The target is isopentenyl-diphosphate Delta-isomerase from Bacillota, an enzyme of isoprenoid biosynthesis.

Target sequence: MELWDIYDEKGKSTGKKVSKGSIFSKKEYHLAMEAWIINPDNHILIQKRSENCEVLPGIWALTTGRMISGESSLEGCIREIHEELGIAVDKKDCSFIRRIFRNNSNLIWDLYLVRIDMSTENFVLQKDEVDEVKWVTSAEFKQMLKSGILFEYPEIYEVFSYVCQIN

The starting design is an 85-residue helical minibinder: DDLEEEFEEFLRKFRRFRRELRRGGRRRRFPKREKRRAFRYLYDEIRKLKRRRDELEDSPDAEEFDERFEDLVEEFEDLAFDEMV

Predicted structure:
Amino acid sequence: MELWDIYDEKGKSTGKKVSKGSIFSKKEYHLAMEAWIINPDNHILIQKRSENCEVLPGIWALTTGRMISGESSLEGCIREIHEELGIAVDKKDCSFIRRIFRNNSNLIWDLYLVRIDMSTENFVLQKDEVDEVKWVTSAEFKQMLKSGILFEYPEIYEVFSYVCQIN
Amino acid sequence: DDLEEEFEEFLRKFRRFRRELRRGGRRRRFPKREKRRAFRYLYDEIRKLKRRRDELEDSPDAEEFDERFEDLVEEFEDLAFDEMV
């Protein structure tokens, strides 16, 4: 049974644990991550949601996942990348970007920049979740957002600008 | 004015879908094919409304619409994220 740690509105662990899918109080949060994976050419890795997904199958998105009880969002970020893409990433190649609160979903999102130097032919994808991966340029990323085939959320533009600037 | 009517129509559809999704999640599964189509439709409609609003001049009425539209987008994104993650 997968357990989630509960966090308060200040982002601090409360010590409370719940089963996946539990109903949360208004000021209770569980933790997720999003990885902005870049390569030495400053391309961004995106993944195509499996046709088996119930929500927005075939839409492109960044790598995301929820934290299980007992792990930090950094540890969970590394674990999700390994599970979904088959890649072992060192903590030194990850850096924290920002934290986003999703009050209506009782979610905290920790965004990480992750550096990987690897061709997609060497990735081992989790078929049930990921159909395809692609390294895209900044221009391609922006165009895919505009066309609606890459999942858009309000903060994505601000984060995208940040990621482009550090290169 | 036409934008307001489209927004209200969308809002009715979104609220109905949200109710049905909650109902299905408790006792019955929302049919997978219908759930998939509904999320895609709603996502596309939000982007269409945004483009239509971007074509209009600013005004006090437009600013009120913007606030309501931003609230709706946040609700949809929260619902979609909860289902995507």

The site spans the target's loop around E51–P57, strand residues including R66, R102 and W109, and the stretch from L145 to Y157. All structures and binding effects here are computed predictions, not experimental findings. Each mutant changes the binder and is compared with the template, the best design so far.

## Mutant 1: E75->L

Binder E75, in helix 3, has no steady contact. Does E75->L push predicted affinity up or down?

Prediction: Neither direction, it seems. Leucine reaches target N104, but binder Y43 loses its backbone hydrogen bonds to the target, perhaps offsetting the gain. The template stays.

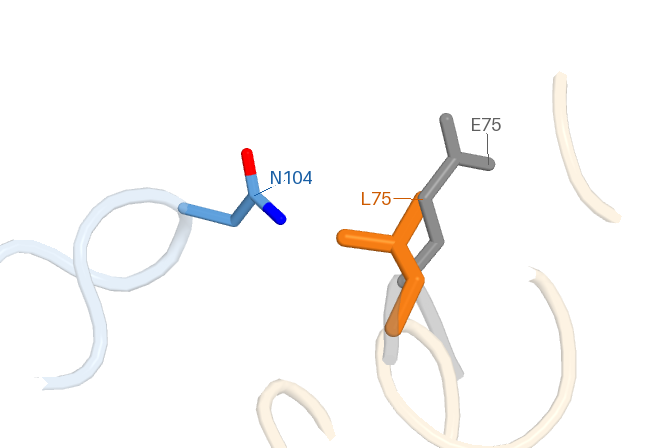
E75->L beside target N104, with the old side chain gray, the new one orange and the target blue. Dashes in these pictures mark polar contacts in a single prediction; a bond that most other predictions lack is treated as absent in the text.

## Mutant 2: F39->M, M84->Y

Binder F39 (helix 2) rests on target V55, and M84 (helix 3) on target R49, V55 and F151. Should F39->M with M84->Y be considered a downgrade?

Prediction: Yes, a downgrade, with no reliable pose. Tyrosine may crowd the methionine's space, or the lost phenyl ring may matter. Both are dropped.

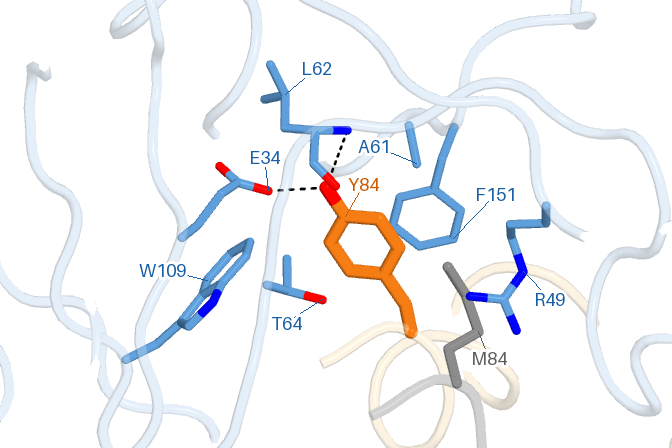
M84->Y among target R49, T64, W109 and F151.

## Mutant 3: A80->D, V85->N

Binder A80 (helix 3) grazes target V55, while terminal V85 lies against target G65, R66 and W109. Does A80->D with V85->N gain or lose modelled affinity?

Prediction: It loses affinity, and its placement is uncertain. Both changes bring polar groups to nonpolar contacts, where shedding water is probably costly. Neither is kept.

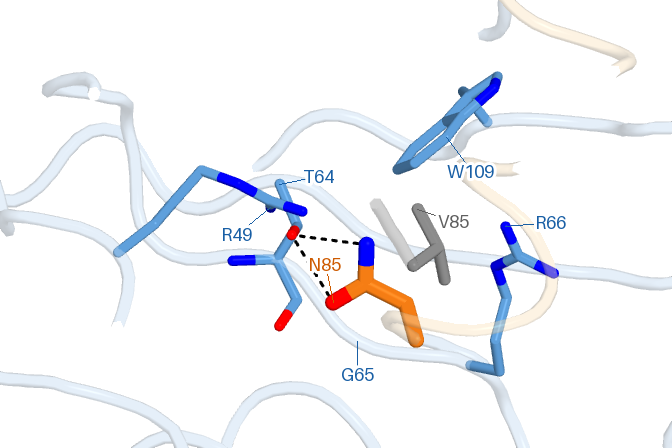
V85->N near target G65, R66 and W109.

## Mutant 4: K50->G

Binder K50, in helix 2, forms a salt bridge with target E152. Is predicted binding worse or better with K50->G?

Prediction: Neither; about unchanged. The bridge may be dispensable, though the mutant lacks a trustworthy pose. The template keeps K50.

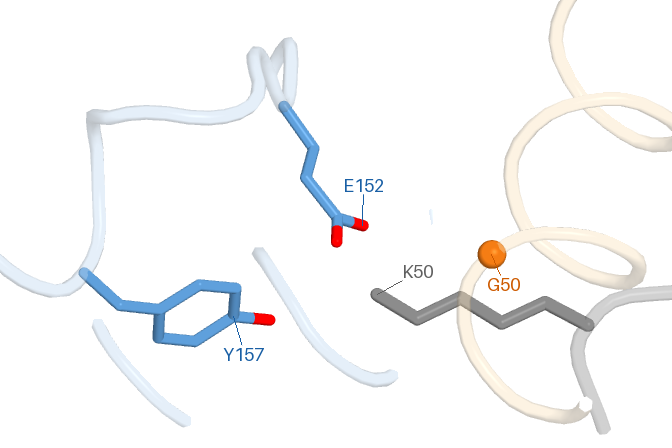
K50->G near target E152 and Y157.

## Mutant 5: K32->R, D78->Y

Binder K32 (helix 2) touches target E54 and hydrogen-bonds to the target's N52 backbone; D78 (helix 3) touches target N104 and S105. Would K32->R with D78->Y mature affinity in the model?

Prediction: No, affinity stays flat. Arginine trades the hydrogen bond for a salt bridge with target E54, and tyrosine retains only target S105. These look like even exchanges, and neither is adopted.

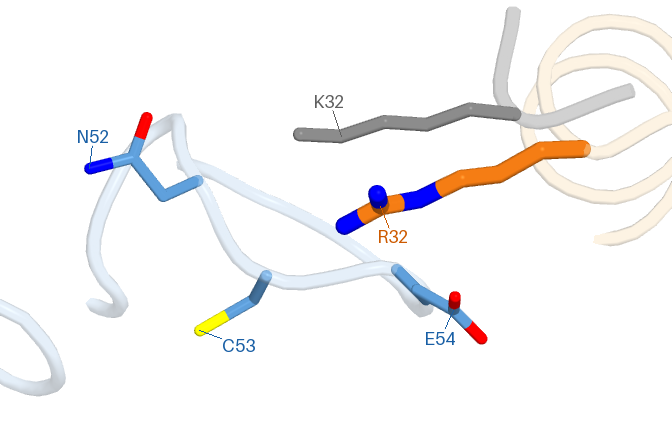
K32->R beside target N52, C53 and E54.

## Mutant 6: K35->R, R40->Y

In helix 2, binder K35 pairs with target E54 and R40 leans on target I59. Is K35->R with R40->Y an upgrade?

Prediction: No, a downgrade, without a dependable pose. Position 40 loses its charge and flexibility, a plausible cause, but the changes are not tested separately. Both are discarded.

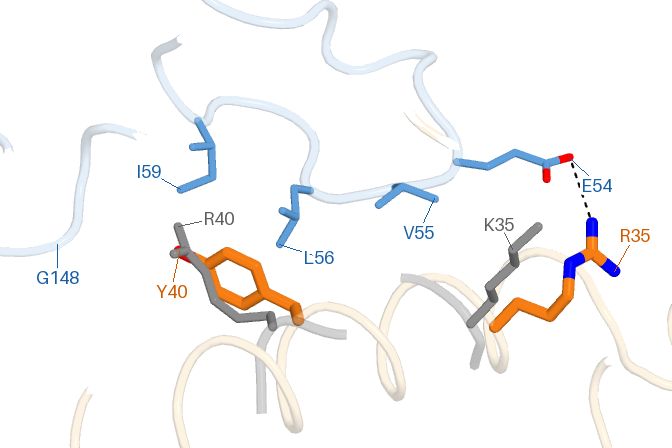
K35->R and R40->Y near target E54, L56 and I59.

## Mutant 7: D82->Y

Binder D82, in helix 3, makes a salt bridge with target R66. Does D82->Y move predicted affinity up or down?

Prediction: Up. Tyrosine packs against target R66, S105 and L107, and its backbone hydrogen-bonds to that arginine. Covering this surface probably outweighs an exposed ion pair. Y82 enters the template.

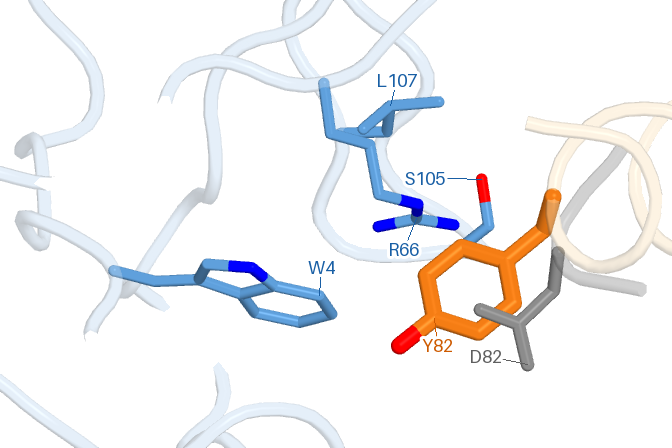
D82->Y among target R66, S105 and L107.

## Mutant 8: R36->V

Binder R36, in helix 2, contacts target P57 and hydrogen-bonds to the target's C53 backbone. Does R36->V count as a downgrade?

Prediction: No, essentially a lateral move. Valine touches target E54 and P57, and binder K32 bonds to the target's N52 backbone, possibly compensating for the lost bond. R36 remains.

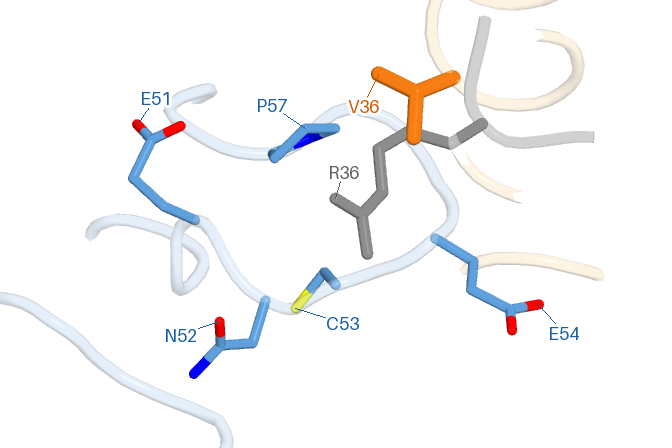
R36->V beside target C53, E54 and P57.

## Mutant 9: Y43->R, K50->G

Binder Y43, in helix 2, lies on target L56 and I59 and bonds to the target's G148 backbone; K50 pairs with target E152. Does Y43->R with K50->G gain or lose computed affinity?

Prediction: It loses affinity, and no clear pose emerges. K50->G alone looks neutral on the earlier template, so suspicion falls on putting a charge where a ring covers nonpolar residues. Neither change is kept.

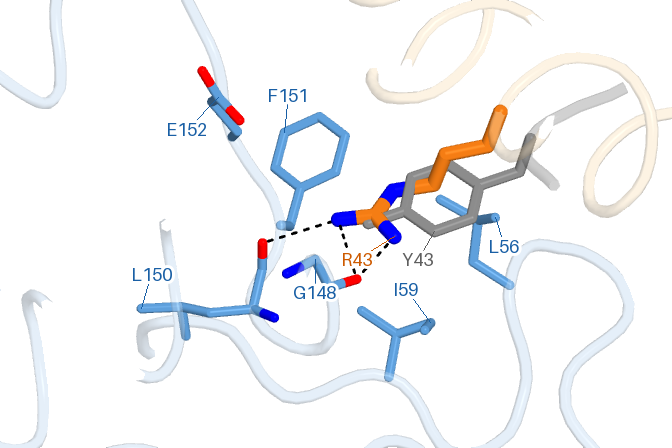
Y43->R near target L56, I59 and G148.

## Mutant 10: R47->K, A80->S

Binder R47, in helix 2, contacts target G148, bonds to the target's K146 backbone and pairs with target E152; A80 touches target F151. Is modelled binding worse or better with R47->K and A80->S?

Prediction: Neither; about unchanged. Serine still meets target F151, while lysine only brushes target G148 and E152, suggesting that the arginine's polar contacts add little overall. The template stands.

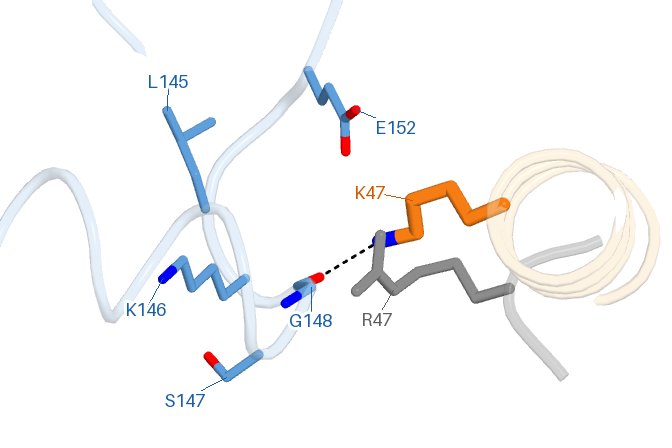
R47->K near target K146, G148 and E152.

## Mutant 11: E74->N, V85->L

Binder E74 (helix 3) rests on target P154; V85 contacts target T64 and R66. Would E74->N with V85->L be predicted to mature affinity?

Prediction: Yes, it matures affinity. Asparagine scarcely reaches target P154, while leucine settles among target A32, T64, G65, R66 and L107. Fuller packing is a plausible reason, though neither change is isolated. Both carry forward.

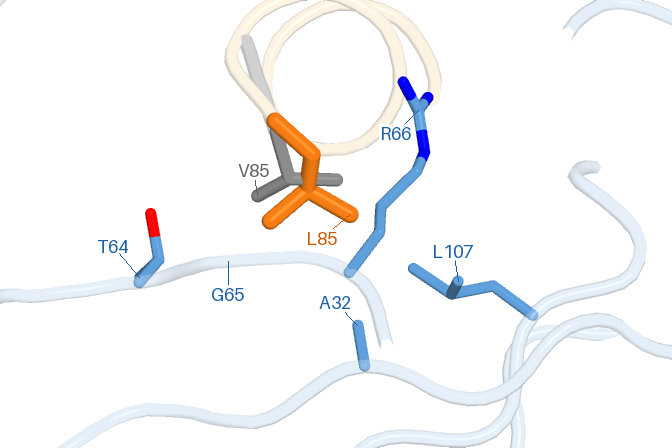
V85->L among target A32, T64, R66 and L107.

## Mutant 12: F81->Q

Binder F81, in helix 3, packs against target T64, L107, W109 and F151. Is F81->Q an upgrade?

Prediction: Yes, an upgrade. Glutamine hydrogen-bonds to target R102 while lying against target W109, F151 and Y153, and binder L85 now reaches W109 too. This aromatic pocket apparently rewards a slimmer side chain with a polar tip. Q81 joins the template.

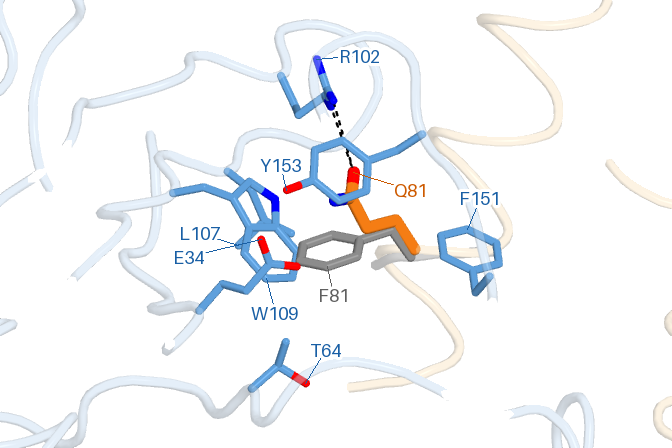
F81->Q among target R102, W109, F151 and Y153.

## Mutant 13: Q81->W

Binder Q81 bonds to target R102 beside the rings of target W109, F151 and Y153. Does Q81->W push predicted affinity up or down?

Prediction: Down. Tryptophan touches the same residues but loses the hydrogen bond, and binder D78 loses its own to target S105. As with phenylalanine, bulk seems a poor substitute for the amide. Q81 stays.

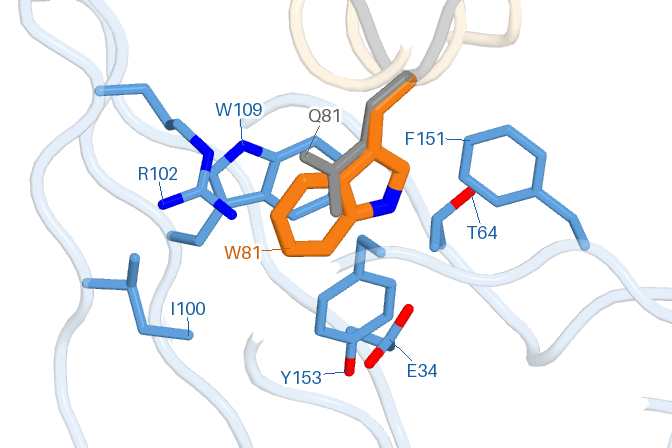
Q81->W among target R102, W109, F151 and Y153.

## Mutant 14: R26->L

Binder R26, in helix 1, touches target I23, outside the main site. Should R26->L be considered a downgrade?

Prediction: No, a lateral move. Leucine keeps the contact, which is probably too peripheral to matter much. The template is unchanged.

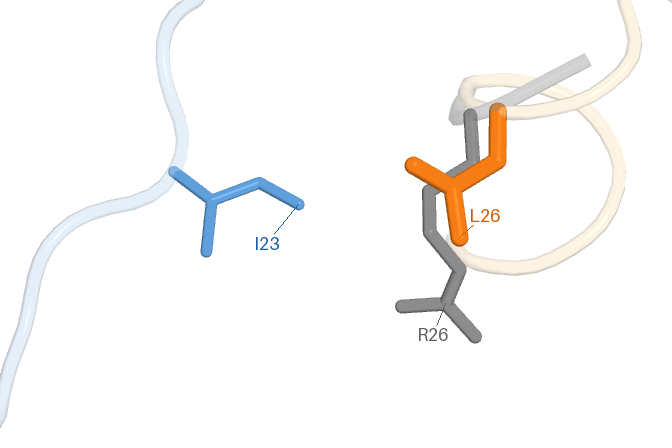
R26->L beside target I23.

## Mutant 15: R47->V

In the current template, binder R47 simply rests on target G148. Does R47->V gain or lose modelled affinity?

Prediction: It gains affinity. Valine keeps that contact, and binder R51 now hydrogen-bonds to the backbone of target L145 and K146. A short side chain may give R51 room that arginine or lysine would not. V47 carries forward.

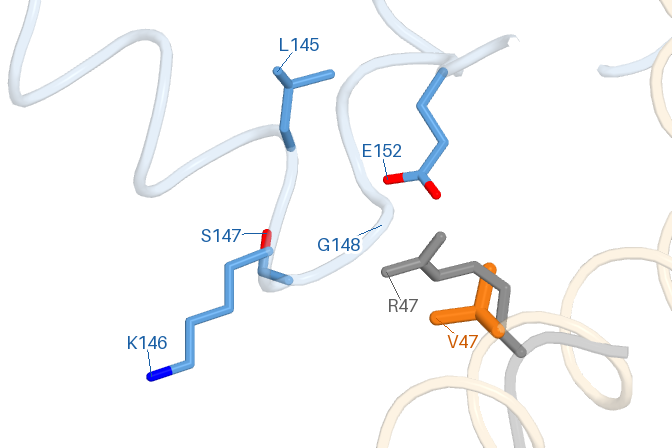
R47->V near target L145, K146 and G148.

## Mutant 16: R40->D

Binder R40 bonds to the backbone of target P57 and lies against target I59. Is predicted binding worse or better with R40->D?

Prediction: Much worse. Aspartate only skims target L56 and P57, the binder shifts, and binder V47 and R51 lose contacts. A short acid cannot donate arginine's hydrogen bond, which may help anchor helix 2. R40 stays.

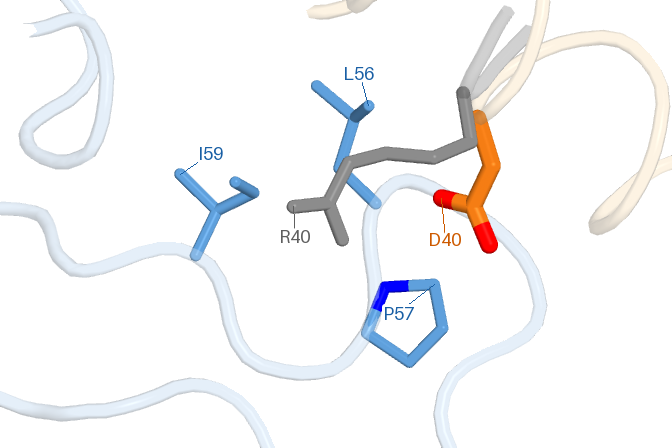
R40->D near target L56, P57 and I59.

## Mutant 17: Q81->Y, E83->V

Binder Q81 bonds to target R102 in the aromatic pocket, and E83 (helix 3) touches target V55. Would Q81->Y with E83->V mature computed affinity?

Prediction: No, it erodes affinity severely, leaving no credible pose. Trouble from another ring at position 81 would fit the earlier results, but E83->V may contribute. Both are dropped.

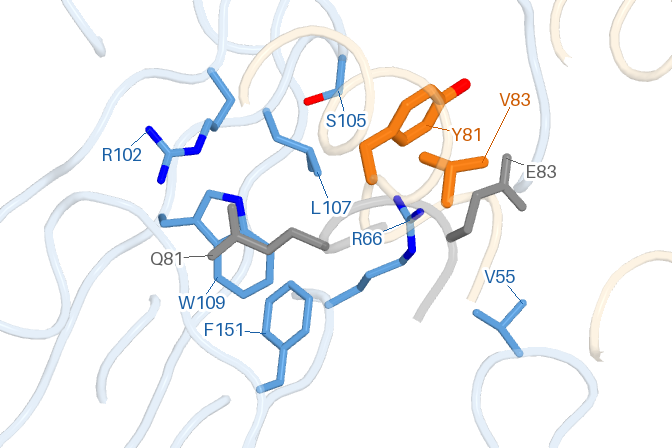
Q81->Y and E83->V laid onto the template's pose, near target V55, R102, W109 and F151.

## Mutant 18: K32->N

Binder K32 lies against target E54. Is K32->N an upgrade?

Prediction: No, a large downgrade. Asparagine finds no steady partner, the binder moves, and binder K35, R40 and R51 lose contacts. Since arginine seems tolerated, length and positive charge may matter here, though the lysine's modest contact hardly explains so large a loss. K32 stays.

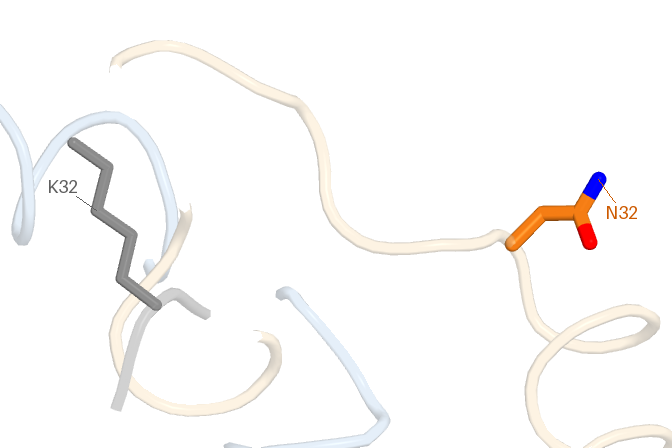
K32->N, with the old binder laid onto the new pose and no target residue close enough to draw.

## What the target favors

The best design is mutant 15, carrying R47->V, E74->N, F81->Q, D82->Y and V85->L. It is predicted to bind far better than the start, with a confidently modelled interface.

Final sequence: DDLEEEFEEFLRKFRRFRRELRRGGRRRRFPKREKRRAFRYLYDEIVKLKRRRDELEDSPDAEEFDERFEDLVNEFEDLAQYEML

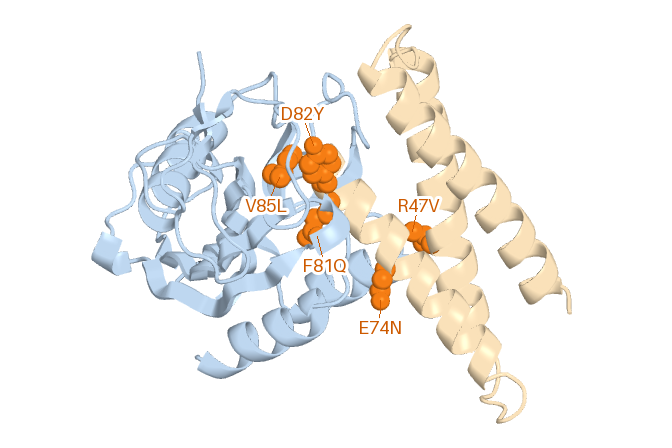
The final complex, with the target pale blue, the binder pale orange and side chains that differ from the start as orange spheres.

At the binder's C-terminal end, the predictions favor glutamine at 81 to bond with target R102, and tyrosine at 82 over target S105 and L107. The best design also fits M84 against target R49, L56 and F151, and L85 between target A32 and W109, although evidence for these comes from paired changes.

Along helix 2, they favor a long basic residue at 32 beside target E54, arginine at 40 for the target's P57 backbone, and compact valine at 47, with R51 reaching the target backbone nearby. Y43 probably needs its ring over target L56 and I59. Binder positions 26, 36 and 75 appear more tolerant.

The predictions argue against aromatic bulk at binder position 81, an acid at 40 and asparagine at 32, and more tentatively against charge at 43 or a polar side chain at 85.